User: The target is a putative pterin-4-alpha-carbinolamine dehydratase from Burkholderiaceae.

Target sequence: MKPALTRQQLLSRKSNPAAGARAYTDSEIDVQLSELAGWTLRDGAIERTYAFRDYHDTVAFVNALAWMVHGEDHHPDLQVGYNRCTVRWNTHSCNGISENDFICAAKSDAVFGRGCN

Starting nanobody, numbered sequentially: QVQLVESGGGSVQAGGSLRLSCVASGDTSSITLIGWFRQAPGKEREGVAALITGGGITYYADSVKGRFTVSLDNAKNTVYLQMNSLKPEDTALYYCAAIKISEKTSSVRELFPYWGQGTQVTVSA

In silico complex, binder last:
């Protein structure tokens, strides 16, 4: 069984093609998600919904997320509402969930925790 | 659609300054962020600076904080990147990119769908 990376270990890593080539098993996903509160596996992606006070804060998060994760060469899918945003990560190159998805999930949480600065 | 055109690149000695411009045209009314990215040969593209159009909030990469300033001229639909105290490490192709989000936006599959062609900045030692 692959040991889970901590939140801090995920935050210190950068997405890369080698990490994106290996899909996690469902068991490995469950273990890794124990380090990422608020993230769940749904329909082939890990996802979290962030809540905000209003639309301006929601858009600020989307903009900050775009800024912070662009260099990861990895694309989330977003569902953007008035006061909430659902962020979904998966890896098409392995048809599943890779370490890169967890790296980017941790970084998404960091963007949210900083108040979208 | 949105078109982005960069200008202002060139060659300069270390310690010098350049100002890049990014002119946005087309359907610009819902642009929420315009940012500058750069890519040096053999390296991955990285974010340099960005500006949120509605609130004036700015972001900078740690490597450029205190040296670079991003600003917006709404009348000209132009975002500027003032680059001071330039270093050889700043040598790269600089791109402008933008995000559009409106209240009718429900799905986003590409965070930066609009990119310019790039402008070259070369800083000699």
């Amino acid at each position: 069984m692959k040991p889970a990376l901590t939140r801090q270990q995920l935050l210190s890593r950068k997405s890369n093609p080698a990490a994106g080539a290996r899909a996690y098993t469902d068991s490995e996903i469950d273990v890794q998600l124990s380090e990422l509160a608020g993230w769940t596996l749904r329909d082939g992606a890990i996802e979290r919904t962030y809540a905000f006070r209003d639309y301006h804060d929601t858009v600020a998060f989307v903009n900050a997320l775009a800024w912070m994760v662009h260099g990861e060469d990895h694309h989330p899918d977003l569902q953007v509402g008035y006061n909430r945003c659902t962020v979904r990560w998966n890896t098409h190159s392995c048809n599943g969930i890779s370490e890169n998805d967890f790296i980017c999930a941790a970084k998404s949480d960091a963007v949210f925790g900083r108040g979208c600065n | 659609q949105v078109q982005l055109v960069e200008s202002g690149g060139g060659s300069v000695q270390a310690g010098g300054s350049l100002r890049l411009s990014c002119v946005a045209s087309g359907d610009t009314s819902s642009i929420t962020l315009i940012g500058w990215f750069r890519q040096a040969p053999g390296k991955e593209r990285e974010g340099v600076a960005a500006l949120i159009t509605g609130g004036g909030i700015t972001y900078y990469a740690d490597s450029v904080k205190g040296r670079f300033t991003v600003s917006l001229d709404n009348a000209k639909n132009t975002v500027y990147l003032q680059m001071n105290s330039l270093k050889p490490e700043d040598t790269a192709l600089y791109y402008c990119a933008a995000i559009k989000i409106s209240e009718k936006t429900s799905s986003v599959r590409e965070l930066f769908p609009y990119w310019g062609q790039g402008t070259q900045v070369t800083v000699s030692a």

Reply: All structures and binding effects discussed here are computed predictions rather than experimental results.

User: What does V108L in the binder's CDR3 do?

Reply: Predicted affinity falls. V108 pairs its backbone with target L78 and rests against that residue. With leucine, the binder has no reliable placement, which suggests the longer side chain does not fit.

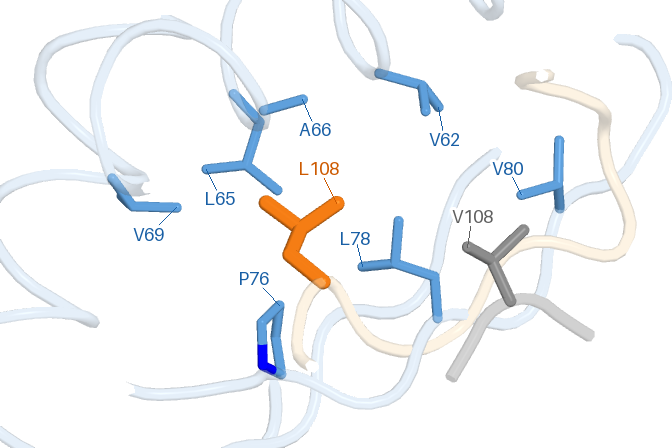
V108L overlaid on the parent's pose near target L78 and V80, with the old side chain gray, the new one orange and target residues blue. Throughout, dashed lines are the polar contacts of just the one model drawn; the description keeps to bonds found in a majority of the models.

User: And T105L, in the same loop?

Reply: It is expected to reduce affinity. T105 only grazes target V80, and the variant's binding mode is uncertain, so the contacts offer little explanation.

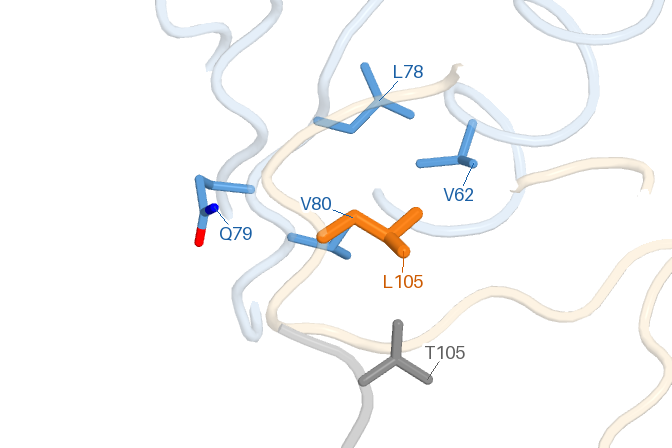
T105L overlaid on the parent's pose near target Q79 and V80.

User: What about I101F, also in CDR3?

Reply: This is expected to be a weaker binder. I101 lies against target V62, while phenylalanine yields no dependable complex. Its rigid ring may be too bulky for this hydrophobic patch.

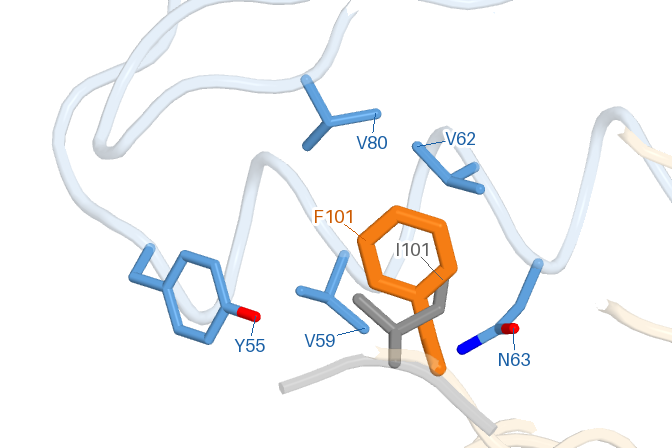
I101F with target Y55, V59 and V62.

User: How does the neighboring S102M fare?

Reply: Predicted affinity decreases. S102 hydrogen-bonds to target Y55 through its backbone. Methionine could in principle keep that bond, but the variant has no settled pose, perhaps because a larger residue disturbs the loop.

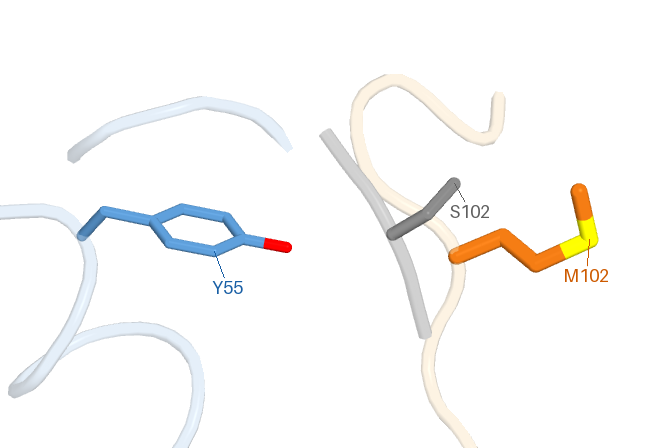
S102M beside target Y55.

User: What if Y59P in CDR2 comes with F112Q in CDR3?

Reply: The pair is expected to reduce affinity. Binder Y59 contacts target W67, and F112 meets target A66 and H70. Both aromatic rings go, and the binder cannot be placed reliably. Either mutation could be responsible.

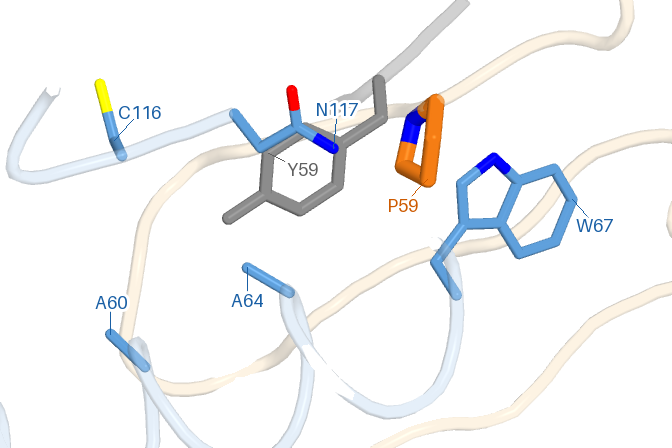
Y59P with target A60 and W67.

User: What happens with A50S in CDR2?

Reply: Predicted affinity rises, and this becomes the parent. A50 simply rests on target W67, whereas serine hydrogen-bonds to both N63 and W67 of the target. A small hydroxyl seems to suit their amide and indole groups.

Nearby, binder L33 and I52 gain contact with target V59, and binder I57 with target H56. Binder T32 and I52 lose their links to target N63, and binder E103 loses its backbone bond to target Y55.

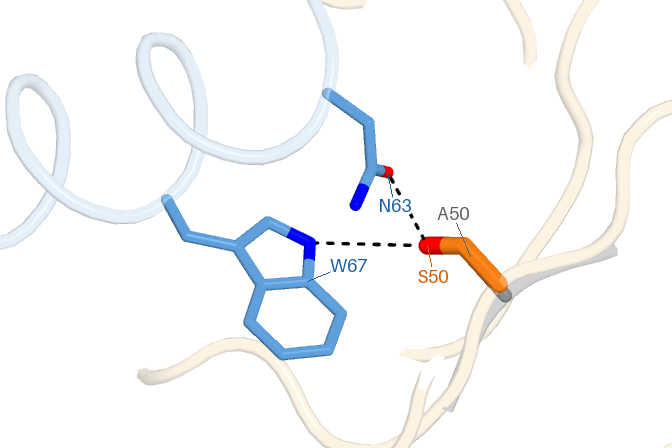
A50S with target N63 and W67, the earlier binder overlaid on the new pose.

User: How about Y59A in CDR2 with S102Y in CDR3?

Reply: Predicted affinity falls sharply. In this parent, binder Y59 touches target A60 and N63, and S102 keeps its backbone bond to target Y55. The variant lacks a trustworthy pose. Lost packing, added bulk or both could explain it.

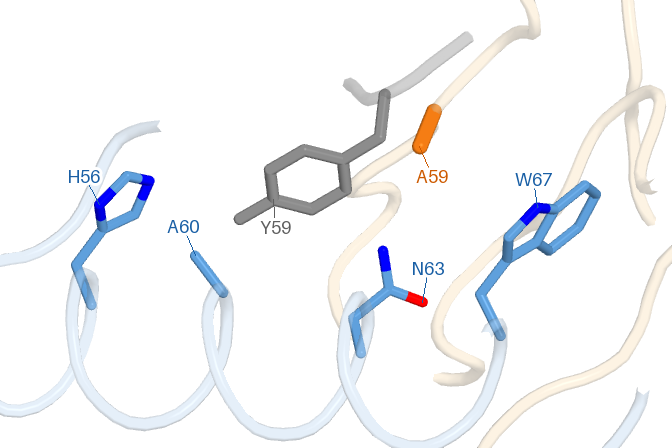
Y59A with target A60, N63 and W67.

User: And S50A in CDR2 with S106T in CDR3?

Reply: This is expected to be a much weaker binder, with no clear binding mode. The reversion removes the hydroxyl that bonds to target N63 and W67. S106 pairs with the backbone of target V80, and a branched threonine may add to the loss by straining that pairing.

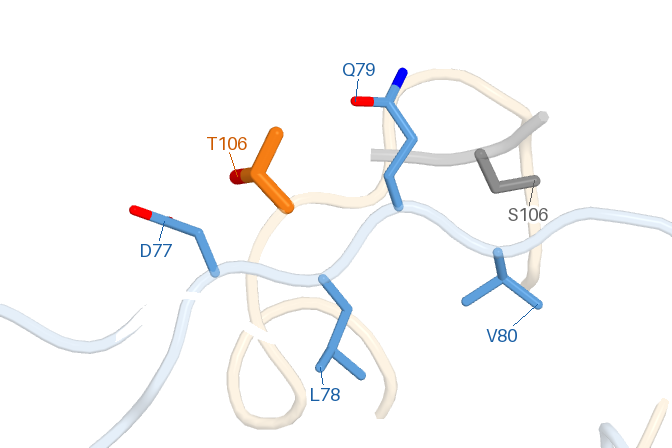
S106T overlaid on the parent's pose near target Q79 and V80.

User: What comes of L33Q in CDR1 plus I101L in CDR3?

Reply: Predicted affinity decreases greatly. L33 sits against target V59 and N63. I101 contacts target Y55, V62 and V80, with a backbone bond to Y55. No convincing complex emerges for the variant. Added polarity or altered branching may spoil the packing, but the trial cannot separate them.

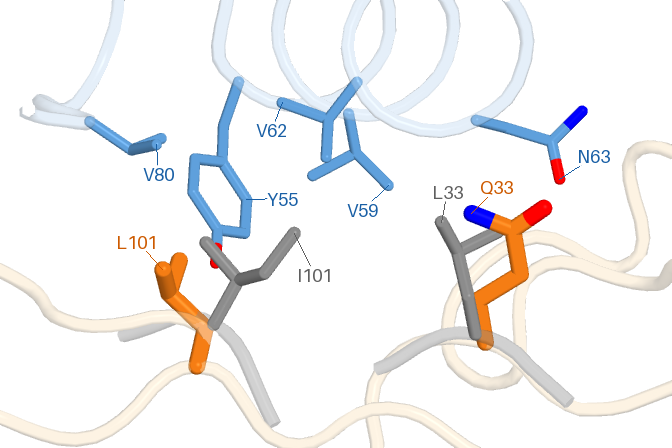
L33Q and I101L overlaid on the parent's pose near target Y55, V59, V62 and N63.

User: What does R109L do in CDR3?

Reply: It is expected to reduce affinity substantially. R109 forms a salt bridge with target D77 and a hydrogen bond with target H92. Leucine's side chain can make neither, and the pose becomes uncertain, so the charge pairing probably matters.

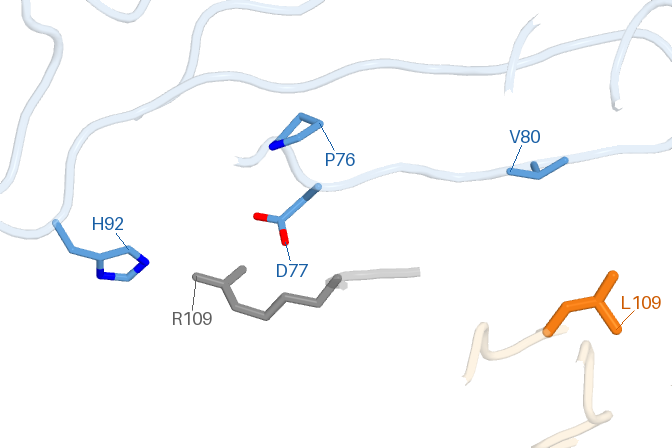
R109L overlaid on the parent's pose near target D77 and H92.

User: And Y59H alone, in CDR2?

Reply: Predicted affinity falls steeply. Tyrosine covers target A60 and N63, while the histidine variant finds no reliable orientation. Together with the proline and alanine trials, this hints that the position needs tyrosine's larger ring.

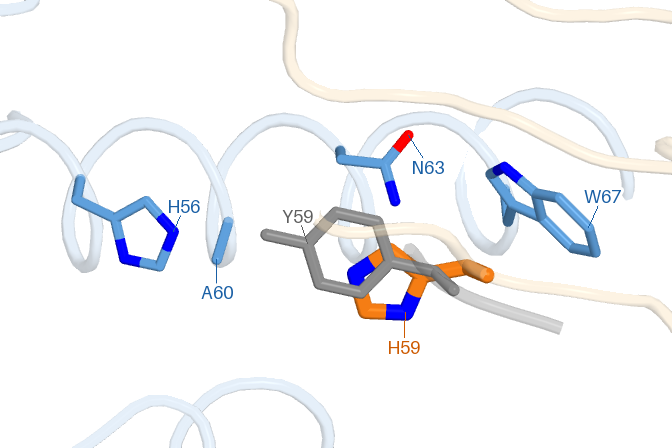
Y59H with target A60, N63 and W67.

User: How does G54R in CDR2 fare?

Reply: Predicted affinity increases, and the mutation is kept. Glycine has no consistent target contact, and arginine only brushes target H56. Binder L111 gains contact with target P76, while binder Y59 and R109 lose theirs with target N63 and H92, respectively. These shifts do not clearly explain the gain.

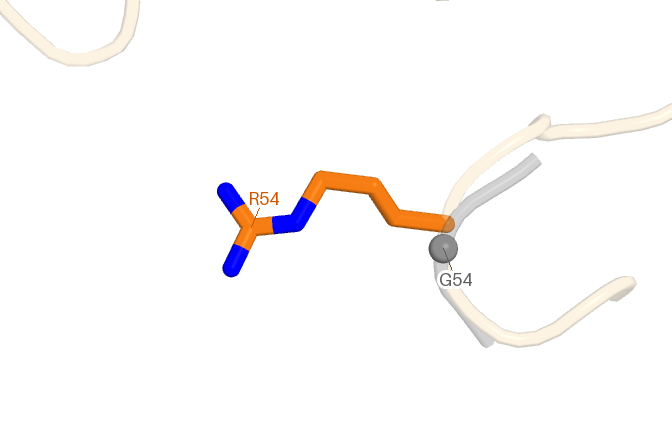
G54R, with no target residue near enough to draw.

User: What about K100F and F112Y together in CDR3?

Reply: They are expected to enhance affinity, and both carry forward. Position 100 makes no persistent target contact either way. Y112 retains the packing against target A66 and adds a hydrogen bond to target N63. The new hydroxyl is a plausible contributor, but neither mutation is tested alone.

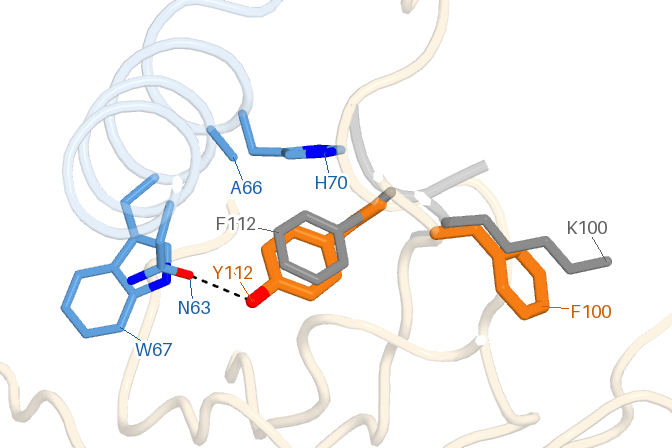
K100F and F112Y with target N63, A66, W67 and H70.

User: What follows from E103M in CDR3?

Reply: Predicted affinity decreases markedly. Like glutamate, methionine leans on target Y55, and it adds packing and a backbone bond with target Y82. Binder Y59 regains target N63, while binder T105 loses target Q79. The contacts do not account for so large a drop.

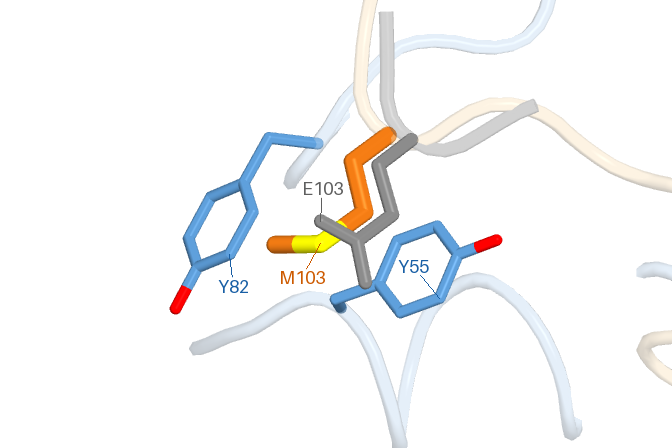
E103M with target Y55 and Y82.

User: And I52T in CDR2?

Reply: This is expected to be a stronger binder, and it becomes the parent. Isoleucine presses against target V59, which threonine scarcely reaches. Binder I101 now meets V59 and binder Y59 meets target W67, although binder E44 approaches the like-charged target D73. The smaller residue may let its neighbors settle more closely.

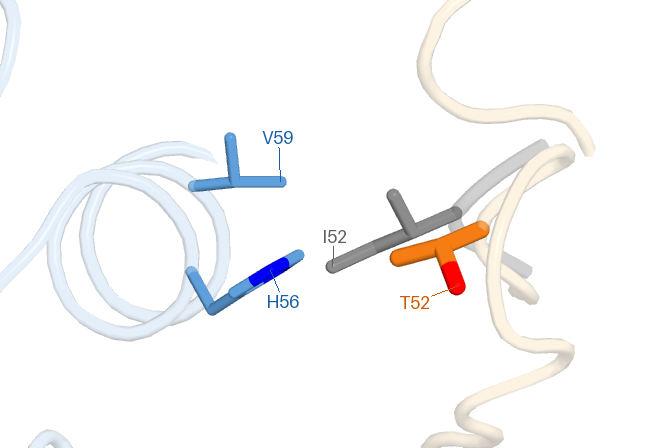
I52T with target H56 and V59.

User: What does T32G do in CDR1?

Reply: Predicted affinity falls a long way. T32 rests on target V59, and glycine gives up that contact. Binder S50 loses its bond to target W67, and binder E44 leaves target G71 and D73. New contacts from binder R45 to target H70 and binder T52 to target V59 apparently cannot compensate. Glycine may also loosen the loop.

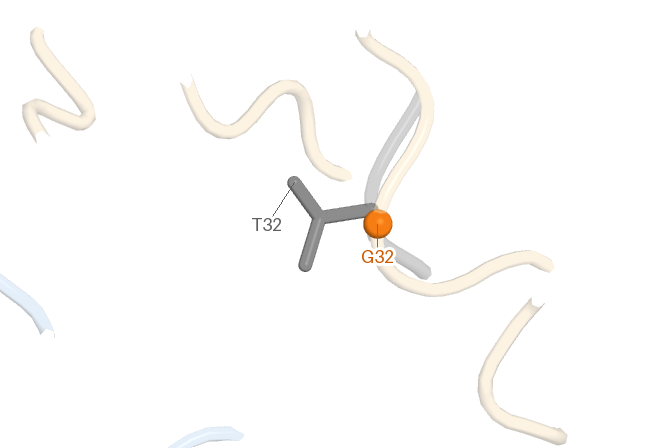
T32G, the earlier binder overlaid on the new pose, with no target residue near enough to draw.

User: How about S102T in CDR3?

Reply: It is expected to reduce affinity. In this parent, S102 only skims target Y55. Threonine makes a backbone bond there, but binder I101 loses target V59. As with methionine and tyrosine, extra bulk may disturb the loop.

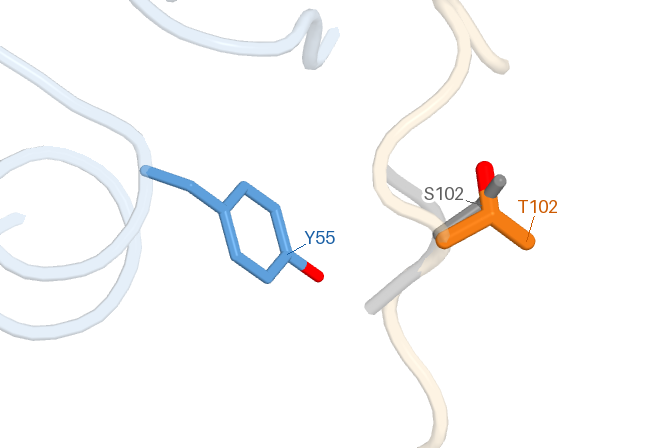
S102T beside target Y55.

User: And S107L, in the same loop?

Reply: This is expected to be a far weaker binder. S107 hydrogen-bonds to target Q79, while leucine has no hydroxyl and leaves the pose unresolved. The site appears to suit a small polar residue.

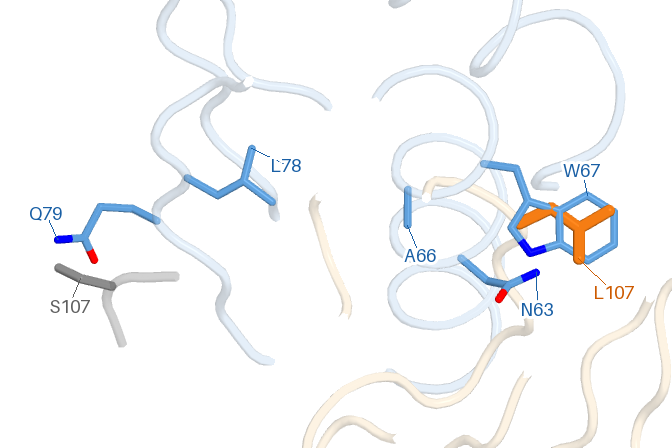
S107L overlaid on the parent's pose near target L78 and Q79.

User: Which design comes out best overall?

Reply: The one carrying A50S, I52T, G54R, K100F and F112Y. It is expected to be a much stronger binder than the starting nanobody, and its interface is modelled with confidence.

Final sequence: QVQLVESGGGSVQAGGSLRLSCVASGDTSSITLIGWFRQAPGKEREGVASLTTRGGITYYADSVKGRFTVSLDNAKNTVYLQMNSLKPEDTALYYCAAIFISEKTSSVRELYPYWGQGTQVTVSA

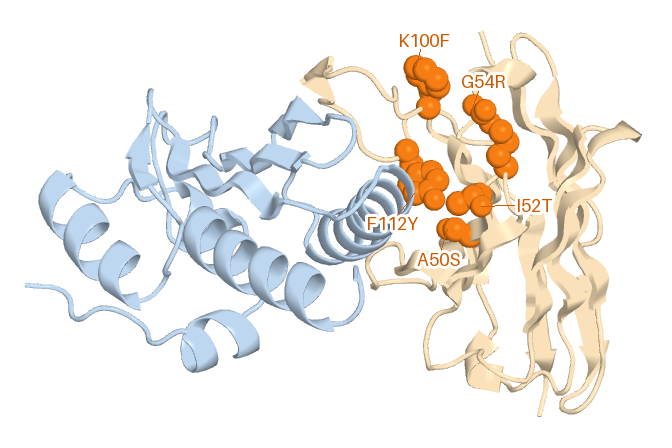
The final complex, with the target pale blue, the binder pale orange and the mutated side chains as orange spheres.

User: What does this target want from a binder?

Reply: The predictions favor a CDR3 that runs alongside the target's strand, with S106 and V108 pairing backbones with target V80 and L78. Small polar S107 serves target Q79, and positive R109 meets target D77.

Against the target's helical face, they favor aliphatic side chains at binder L33, I101 and L111, and aromatic ones at binder F37, Y59 and W115. Hydroxyls at binder S50 and Y112 reach target N63, though Y112's benefit is seen only together with F100. Near target V59, threonine is preferred at binder positions 32 and 52. Arginine is favored at binder position 54 for no evident reason.

In the binder, the predictions argue against enlarging residues 101, 102, 105 or 108, shrinking T32 or Y59, and making E103, S107 or R109 hydrophobic, even where that adds contacts.